# Substitutions in a nanobody against an anti-sigma factor antagonist

The target is a bacterial anti-sigma factor antagonist: MNTPIDIKKKSVGSVEIFEFHGELDETNADKTFTAVYNTIGDFTGKKIIFNLSGLKYLNSKSIGYIADIFSNIEDGNGTMYITNMTEEVKDTLELVGITSIISIADTEEEALTAIGA

The starting nanobody, numbered sequentially rather than by an antibody scheme, is: EVQLVESGGGLVQPGGSLRLSCAASGFTFGFLDVIHWVRRAPGKGEELVARINPMPGVTYYADSVKGRFTISADISKNTAYLQMNSLRVEDTAVYYCARSPITRRGYSDNLANAHWGQGTLVTVSS

Computed backbone of the complex, before any changes:
């Protein structure tokens, strides 16, 4: 039985926004990120926001997937933001160093402004 | 001390297979670590063969080796592997394992400050 996770996708101009709702763990991480990779497709020039307002927890594998997605976007001269982290998720991502390499904003609106959308 | 030790090289006939190992010590594979296999053929520069981000297991392969080579990692053994199948004479090279972190510039400057092993020779010859 898989832990529930739901990804809601929307676009604002050229910016693709993925909203995570639930928890990411070993039962759902591979399937969830496979869907994210397929939705993104070619990373070249992509402008991506991961809105984590509904994300209560994420495991080590999910953190690795996020780092890989970020790296592919950067290599393609795109831009990625993480927004709306809960306090627990923020503490986890700071501890492992994600927040020192991926751009962070408090809200989607701030990230959209920074990207110039 | 951070060390990477390659093994598994040798002489093999065209069409054969070899499995290279890269045993790491002095650090444990982490969330932001990337392991690379790089080769240097005689008279040629470096070619990135494959890389893996061990935590999720995501991989990259050079076009010259796609479908023939498979990179993998066993986090519990702190070891990365390169399975090389359908070997060709042009695969002859010294194969190096390298470790680098992901940075805010992504993968693009990974090897500039990488830790390198000493290499293992693969010779493909009839």
């Amino acid at each position: 039985m898989n832990t529930p996770i739901d990804i809601k996708k929307k676009s604002v101009g050229s910016v693709e926004i993925f909203e995570f709702h639930g928890e990411l763990d070993e039962t759902n991480a591979d399937k969830t990120f496979t869907a994210v990779y397929n939705t993104i497709g070619d990373f070249t020039g992509k402008k991506i926001i991961f809105n984590l307002s509904g994300l209560k927890y994420l495991n080590s594998k999910s953190i690795g997937y996020i780092a890989d997605i970020f790296s592919n976007i950067e290599d393609g001269n795109g831009t990625m933001y993480i927004t709306n982290m809960t306090e627990e998720v923020k503490d986890t991502l700071e501890l492992v160093g994600i927040t020192s390499i991926i751009s962070i904003a408090d809200t989607e609106e701030e990230a959209l402004t920074a990207i110039g959308a | 001390e951070v060390q990477l030790v390659e093994s598994g090289g040798g002489l093999v006939q065209p069409g054969g297979s070899l499995r290279l190992s890269c045993a790491a010590s002095g650090f444990t594979f982490g969330f932001l670590d990337v392991i690379h296999w790089v080769r240097r053929a005689p008279g040629k520069g470096e070619e990135l063969v494959a890389r893996i981000n061990p935590m999720p297991g995501v991989t990259y392969y050079a076009d010259s080796v796609k479908g023939r080579f498979t990179i993998s990692a066993d986090i519990s053994k702190n070891t990365a592997y390169l399975q090389m199948n359908s070997l060709r004479v042009e695969d002859t090279a010294v194969y190096y394992c390298a470790r680098s972190p992901i940075t805010r510039r992504g993968y693009s400057d990974n090897l500039a400050n990488a830790h390198w092993g000493q290499g293992t020779l693969v010779t493909v010859s009839s």

Every structure and every effect on binding described here is computed by a model, not measured.

## Y to E at position 107

Suppose we can only afford variants that improve binding. Does Y to E at position 107 qualify? It doesn't; predicted binding is about flat.

In CDR3, Y107 hydrogen-bonds to target D68, rests against S71 and D75, and makes a backbone hydrogen bond to D75. Glutamate only grazes D75, but binder I102 gains contact with target F70 and S71, which may compensate. The starting design remains the reference, the best design so far.

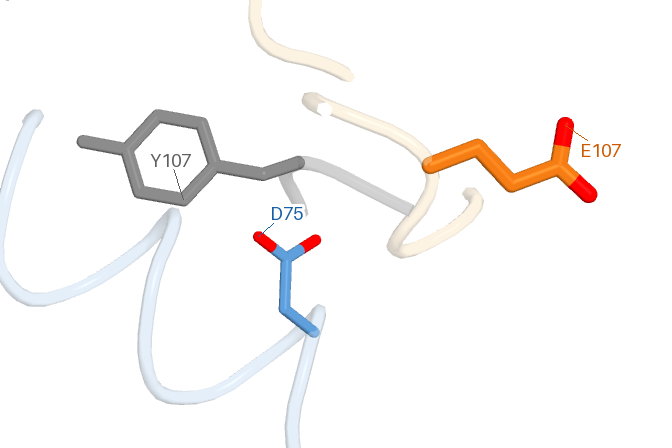
Y to E at position 107 near target D75, with the old binder laid onto the new pose, the old side chain gray, the new one orange and the target blue. Throughout, dashed lines are the polar contacts of just the one model drawn; only those that persist from model to model count as bonds in the text.

## Y to A at position 107

Is Y to A at position 107 likely to make the binder stickier? Yes, it is predicted to be stickier, and this variant becomes the reference.

Alanine also gives up tyrosine's contacts and only brushes target D75. Elsewhere, binder N53, M55 and I102 gain contact with target D68, G64 and F70, respectively. The benefit may come from the loops resettling.

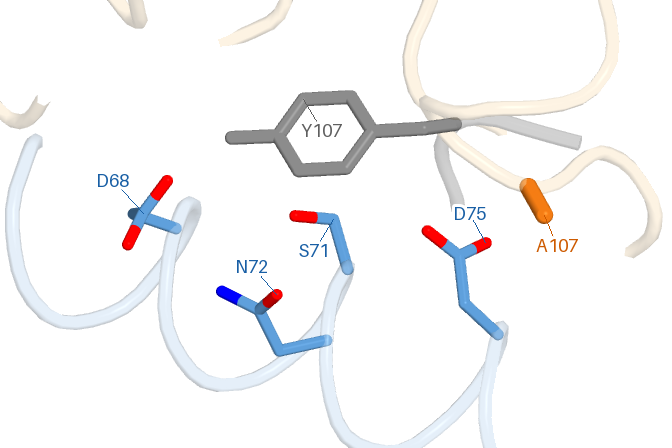
Y to A at position 107, with target D68, S71, N72 and D75.

## R to T at position 51, I to L at 102, A to G at 107

Consider R to T at position 51, I to L at 102 and A to G at 107 together. Do they raise, lower or preserve binding? They lower it, in the model.

In CDR2, T51 loses arginine's hydrogen bond to target N72. L102 trades target F70 for I101, and G107 still hardly reaches target D75. Binder Y60 gains target D68, while binder S108 loses a hydrogen bond to target D75. No one substitution can take the blame.

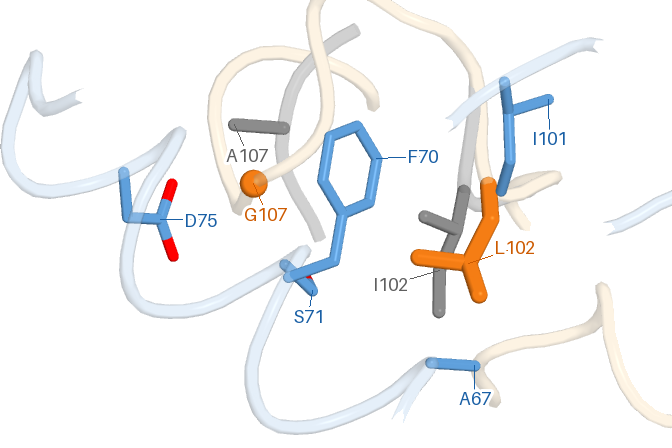
I to L at position 102 and A to G at 107, with target A67, F70, S71, D75 and I101.

## P to R at position 56

So if we introduce P to R at position 56, does binding go down? Yes, predicted binding drops sharply.

This CDR2 proline lies against G64 and Y65 on a target helix. With arginine, the binder cannot be placed reliably. Glycine lets a partner come close to the helix backbone, probably leaving little room for a long, charged side chain.

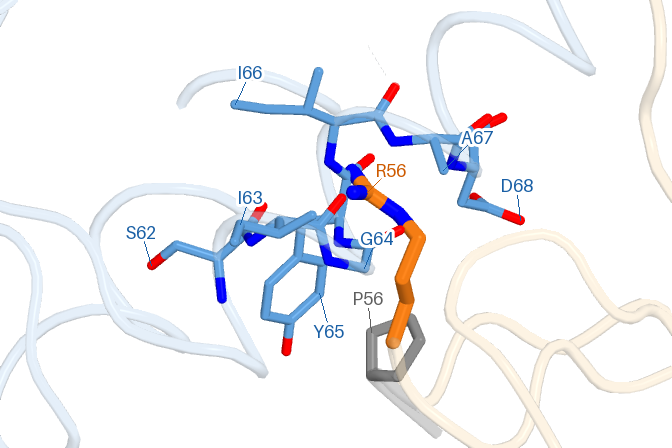
P to R at position 56, laid onto the earlier design's pose beside target S62 through D68.

## I to L at position 102

Does I to L at position 102, on its own, earn a place in our budget? It doesn't; predicted binding falls a long way.

Leucine keeps isoleucine's contacts with target A67, F70 and S71 and adds I101, but binder S108 loses its backbone hydrogen bond to target D75. Moving the side chain's branch may shift CDR3, though the contacts hardly explain so large a loss.

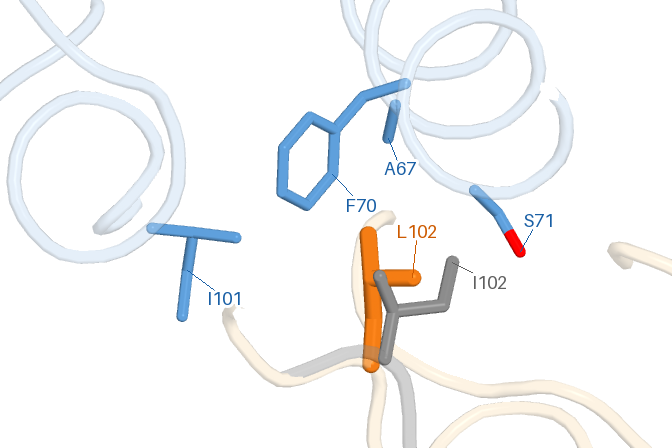
I to L at position 102, with target A67, F70, S71 and I101.

## R to L at position 51

Is R to L at position 51 likely to make the binder stickier? No, it is predicted to be far less sticky.

Leucine cannot supply arginine's hydrogen bond to target N72, and no dependable pose emerges. Together with the threonine-containing variant, this suggests that a long, polar side chain is useful here.

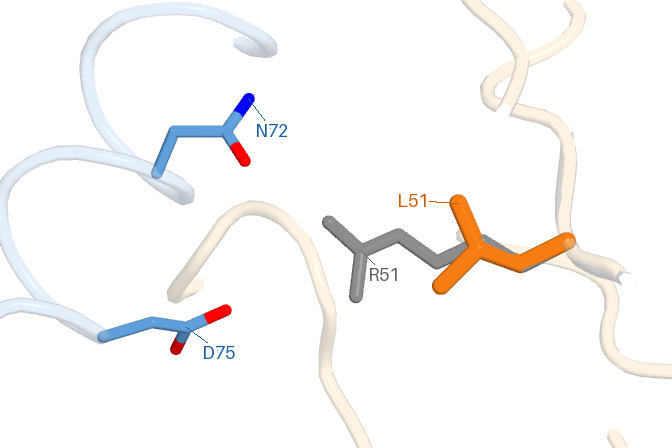
R to L at position 51, laid onto the earlier design's pose beside target N72 and D75.

## I to Y at position 102

Consider I to Y at position 102. Does it raise, lower or preserve binding? It greatly lowers predicted binding.

Isoleucine fits against target A67, F70 and S71, whereas tyrosine leaves the binder's placement uncertain. Its ring is plausibly too bulky for this patch of helix.

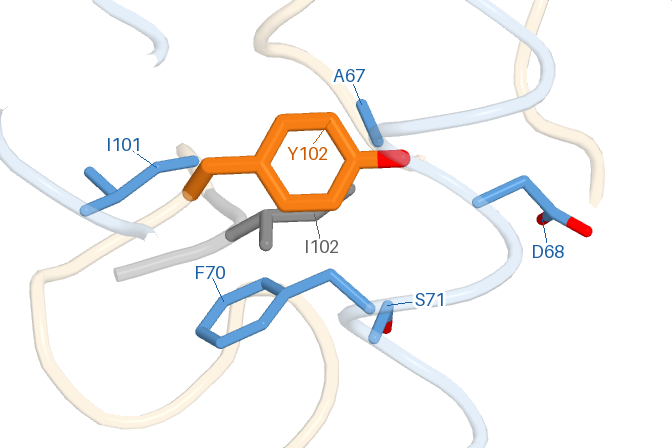
I to Y at position 102, with target A67, D68, F70, S71 and I101.

## F to V at position 31

If we introduce F to V at position 31, does binding go down? No, predicted binding rises greatly, and V31 joins A107 in the reference.

In CDR1, valine keeps phenylalanine's contacts with target S60, I63 and V96 and adds G64, which binder M55 stops touching. A compact hydrophobic side chain probably lets the loop sit more snugly against the helix.

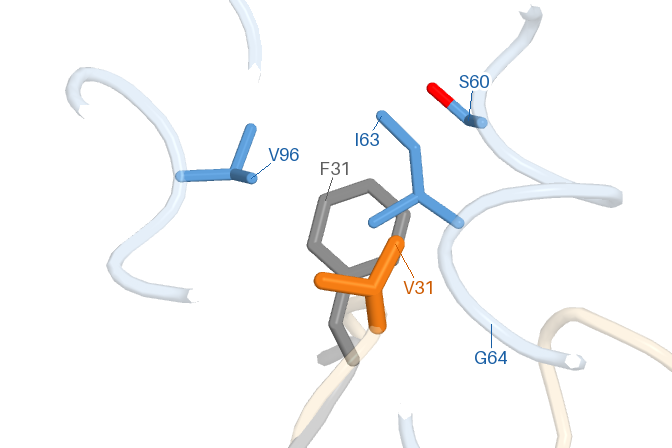
F to V at position 31, with target S60, I63, G64 and V96.

## P to L at position 56, I to L at 102, R to Q at 104

Is a variant with P to L at position 56, I to L at 102 and R to Q at 104 worth paying for? It isn't; computed binding falls steeply.

In the reference, P56 meets target G64 and Y65, and I102 meets target A67, F70, S71 and I101. R104 leans on target I101 and hydrogen-bonds to the backbone of target S100. The variant has no trustworthy pose to compare. L102 is suspect from its showing alone, but the others may contribute.

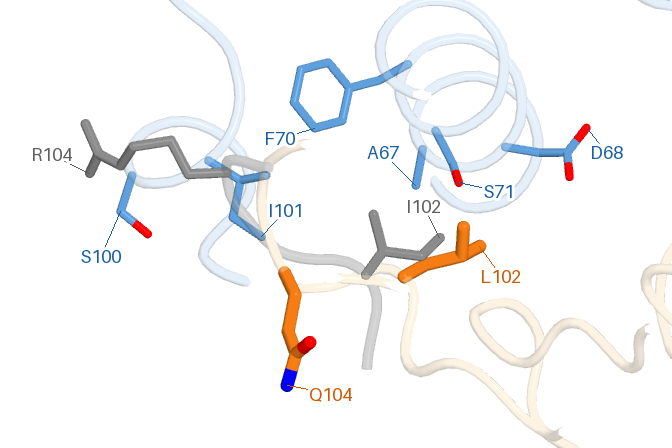
I to L at position 102 and R to Q at 104, with target A67, F70, S71, S100 and I101.

## S to Y at position 108

Should S to Y at position 108 make the binder stickier? No, the model makes it less sticky.

This CDR3 serine makes both side-chain and backbone hydrogen bonds to target D75, while tyrosine merely rests against it. Binder A107 also loses its backbone bond to that aspartate, and binder D109 comes close to it. Lost bonds and like-charge repulsion could both contribute.

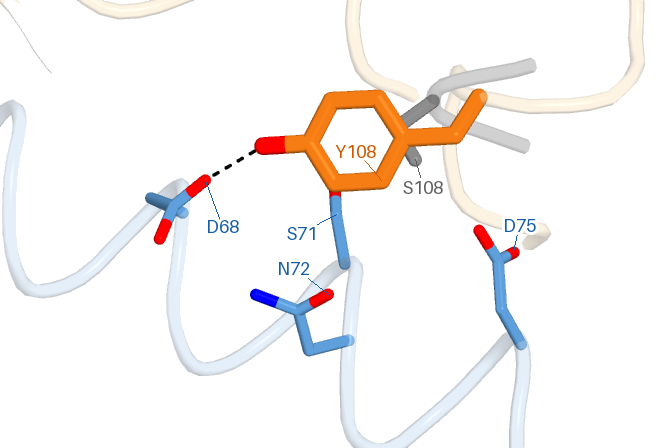
S to Y at position 108, with target D68, S71, N72 and D75.

## M to Q at position 55

Take M to Q at position 55. Does it raise, lower or preserve binding? It lowers predicted binding.

In CDR2, methionine sits against target S60, whereas glutamine only skims S60 and K61. A polar amide may be a poor exchange for nonpolar contact when it finds no hydrogen-bond partner. A new contact between binder Y60 and target D68 does not make up the difference.

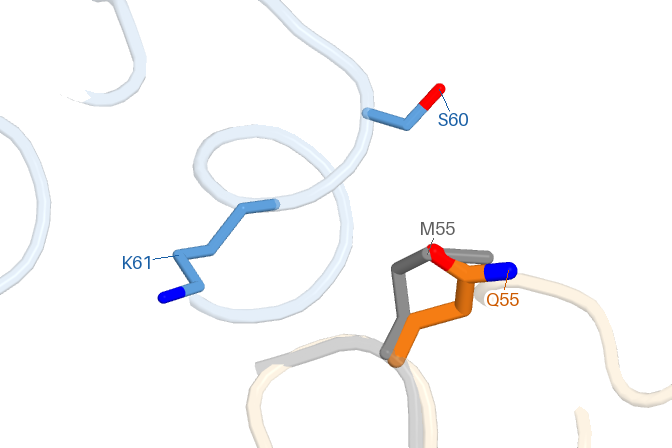
M to Q at position 55, with target S60 and K61.

## V to I at position 31

So if we introduce V to I at position 31, does binding go down? Yes, it is predicted to drop.

Isoleucine retains target S60, I63 and V96 but loses G64, and binder S108 loses its backbone bond to target D75. As with phenylalanine, extra bulk appears to spoil the fit, here with just one added carbon.

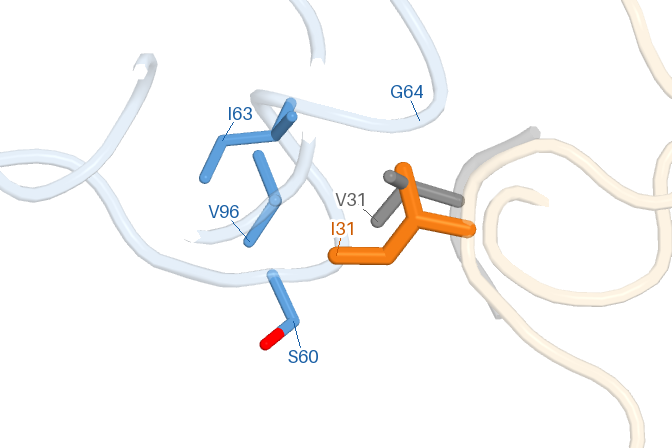
V to I at position 31, with target S60, I63, G64 and V96.

## S to G at position 108

With a budget only for improvements, does S to G at position 108 qualify? It doesn't; predicted binding is roughly flat, and the reference keeps serine.

Glycine gives up the side-chain hydrogen bond to target D75 but preserves the backbone one. Tyrosine loses both, so the backbone bond seems to matter more than the hydroxyl.

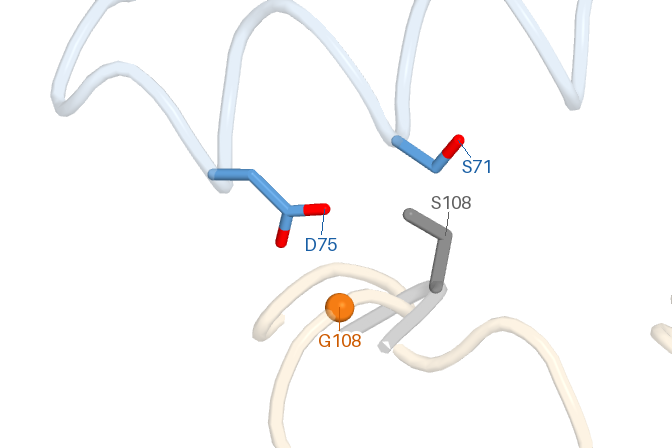
S to G at position 108, with target S71 and D75.

## L to Y at position 32

Is L to Y at position 32 likely to give a stickier binder? No, we expect a less sticky one.

This CDR1 leucine touches target G97 and I101. Tyrosine contacts target V96, I98 and I101 and hydrogen-bonds to the backbones of V96 and I98. However, binder V31 loses target S60 and V96, suggesting that the ring makes its contacts at its neighbor's expense.

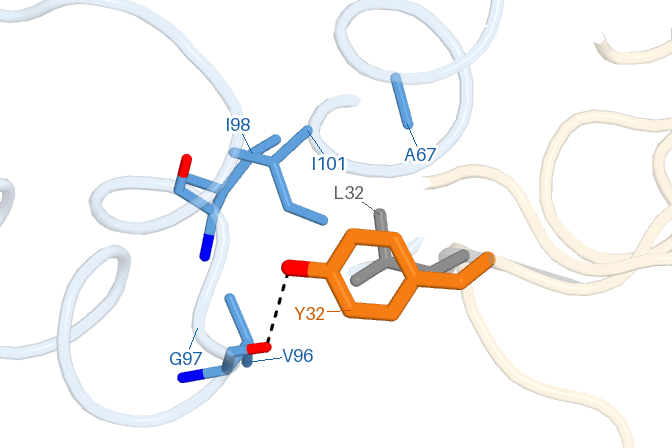
L to Y at position 32, with target A67, V96, G97, I98 and I101.

## I to N at position 102

Consider I to N at position 102. Does binding rise, fall or hold? In the prediction, it falls heavily.

Asparagine replaces packing against target A67, F70, S71 and I101 with a hydrogen bond to S71. Binder P56 gains target K61, but binder V31 and L32 lose target V96 and I101, respectively, and S108 loses its backbone bond to target D75. With leucine and tyrosine also faring badly, this site seems to need both isoleucine's shape and its hydrophobicity.

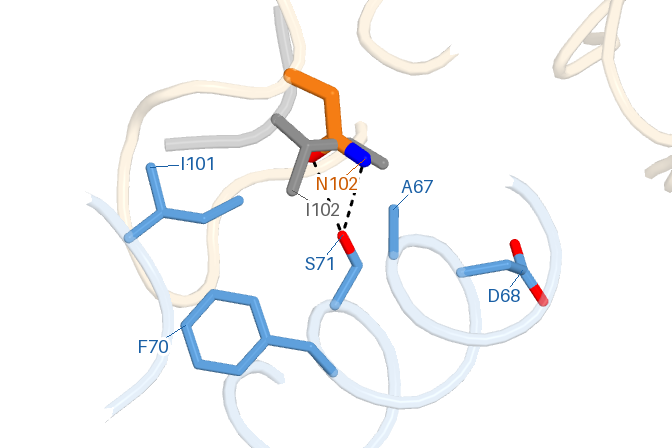
I to N at position 102, with target A67, D68, F70, S71 and I101.

## M to I at position 55, R to G at 105, A to Y at 107

If we combine M to I at position 55, R to G at 105 and A to Y at 107, does binding go down? No, predicted binding goes up, and all three enter the reference.

I55 maintains contact with target S60. Where R105 only brushes target E74 and D75, G105 makes a backbone hydrogen bond to E74, perhaps helped by glycine's flexibility. Y107 keeps alanine's backbone bond to target D75, lies against D68 and S71, and hydrogen-bonds to D68.

Binder L32 gains target V96 and P56 gains target K61, while V31 loses target G64 and V96 and I102 loses target F70. We cannot credit any single substitution, especially as alanine outperforms tyrosine at 107 in the starting design.

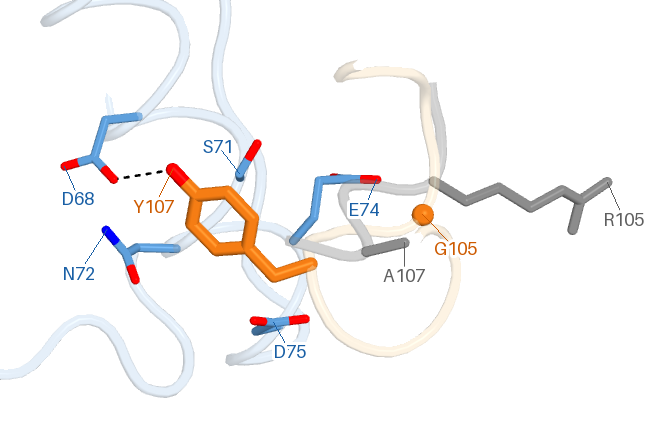
A to Y at position 107 and R to G at 105, with target D68, S71, N72, E74 and D75.

## V to H at position 58, G to K at 106, S to N at 108

Do V to H at position 58, G to K at 106 and S to N at 108 together merit our budget? They don't; modelled binding is much weaker.

In CDR2, H58 exchanges valine's packing against target Y65 and D68 for contact with Y37 and a hydrogen bond to D68. Binder N53 also bonds to target D68, while Y107 lets go of it. Unlike the scarcely engaged glycine, K106 bonds to target N77 and the D75 backbone, but N108 loses its hold on target D75. The new bonds apparently fail to replace the old interactions.

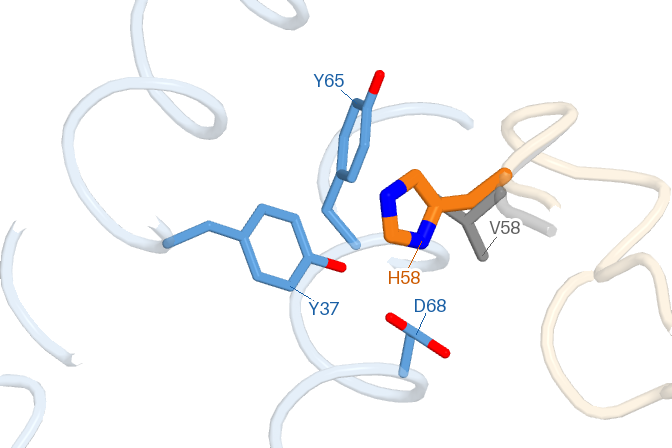
V to H at position 58, with target Y37, Y65 and D68.

## L to V at position 32, P to S at 56, G to H at 106

Are L to V at position 32, P to S at 56 and G to H at 106 likely to make the binder stickier? No, it is predicted to be much less sticky.

V32 loosens leucine's contact with target V96, and S56 keeps target K61 and G64 but loses Y65. H106 gains contact with target D75 and a hydrogen bond to N77. Despite some gains elsewhere, binder I55 loses target S60, R104 loses target I101, and Y107 loses its bond to target D68. Poorer nonpolar packing is a plausible cause, though the three effects cannot be separated.

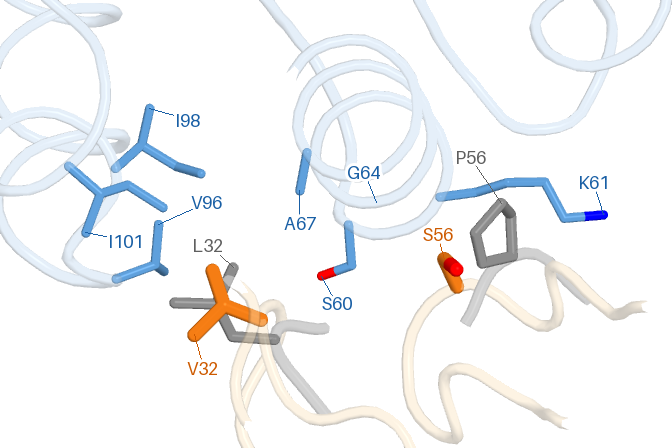
P to S at position 56 and L to V at 32, with target S60, K61, G64, A67, V96, I98 and I101.

## What does this target want from a binder?

The best design overall carries F to V at position 31, M to I at 55 and R to G at 105, with the starting tyrosine back at 107. It is predicted to bind far better than the start, with a confidently modelled interface.

Its sequence is: EVQLVESGGGLVQPGGSLRLSCAASGFTFGVLDVIHWVRRAPGKGEELVARINPIPGVTYYADSVKGRFTISADISKNTAYLQMNSLRVEDTAVYYCARSPITRGGYSDNLANAHWGQGTLVTVSS

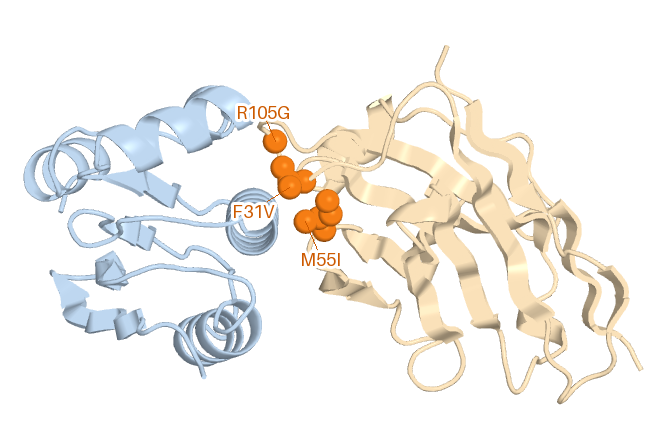
The whole final complex, with the target pale blue, the binder pale orange and side chains that differ from the start as orange spheres.

The predictions favor closely fitting nonpolar side chains against the target's helices. Valine at binder position 31, against target S60 and I63, gives the largest isolated gain. Proline at 56 suits target G64 and Y65, and isoleucine at 102 suits the patch around target A67. Binder L32, a nonpolar residue at 55 and V58 complete this surface, though V58 is never varied alone.

Among polar contacts, the predictions favor CDR3 backbone hydrogen bonds to target E74 and D75, with a small serine or glycine at 108. They also favor keeping binder R51, although its bond to target N72 is not among the final contacts. Binder R104 bonds to target S100 and Y107 to target D68, but neither is shown to be essential.

The predictions argue against extra bulk at 31, 32, 56, 102 or 108, polar amides at 55 or 102, and even leucine at 102. An added hydrogen bond is no assurance of better predicted binding when existing packing is lost along the way.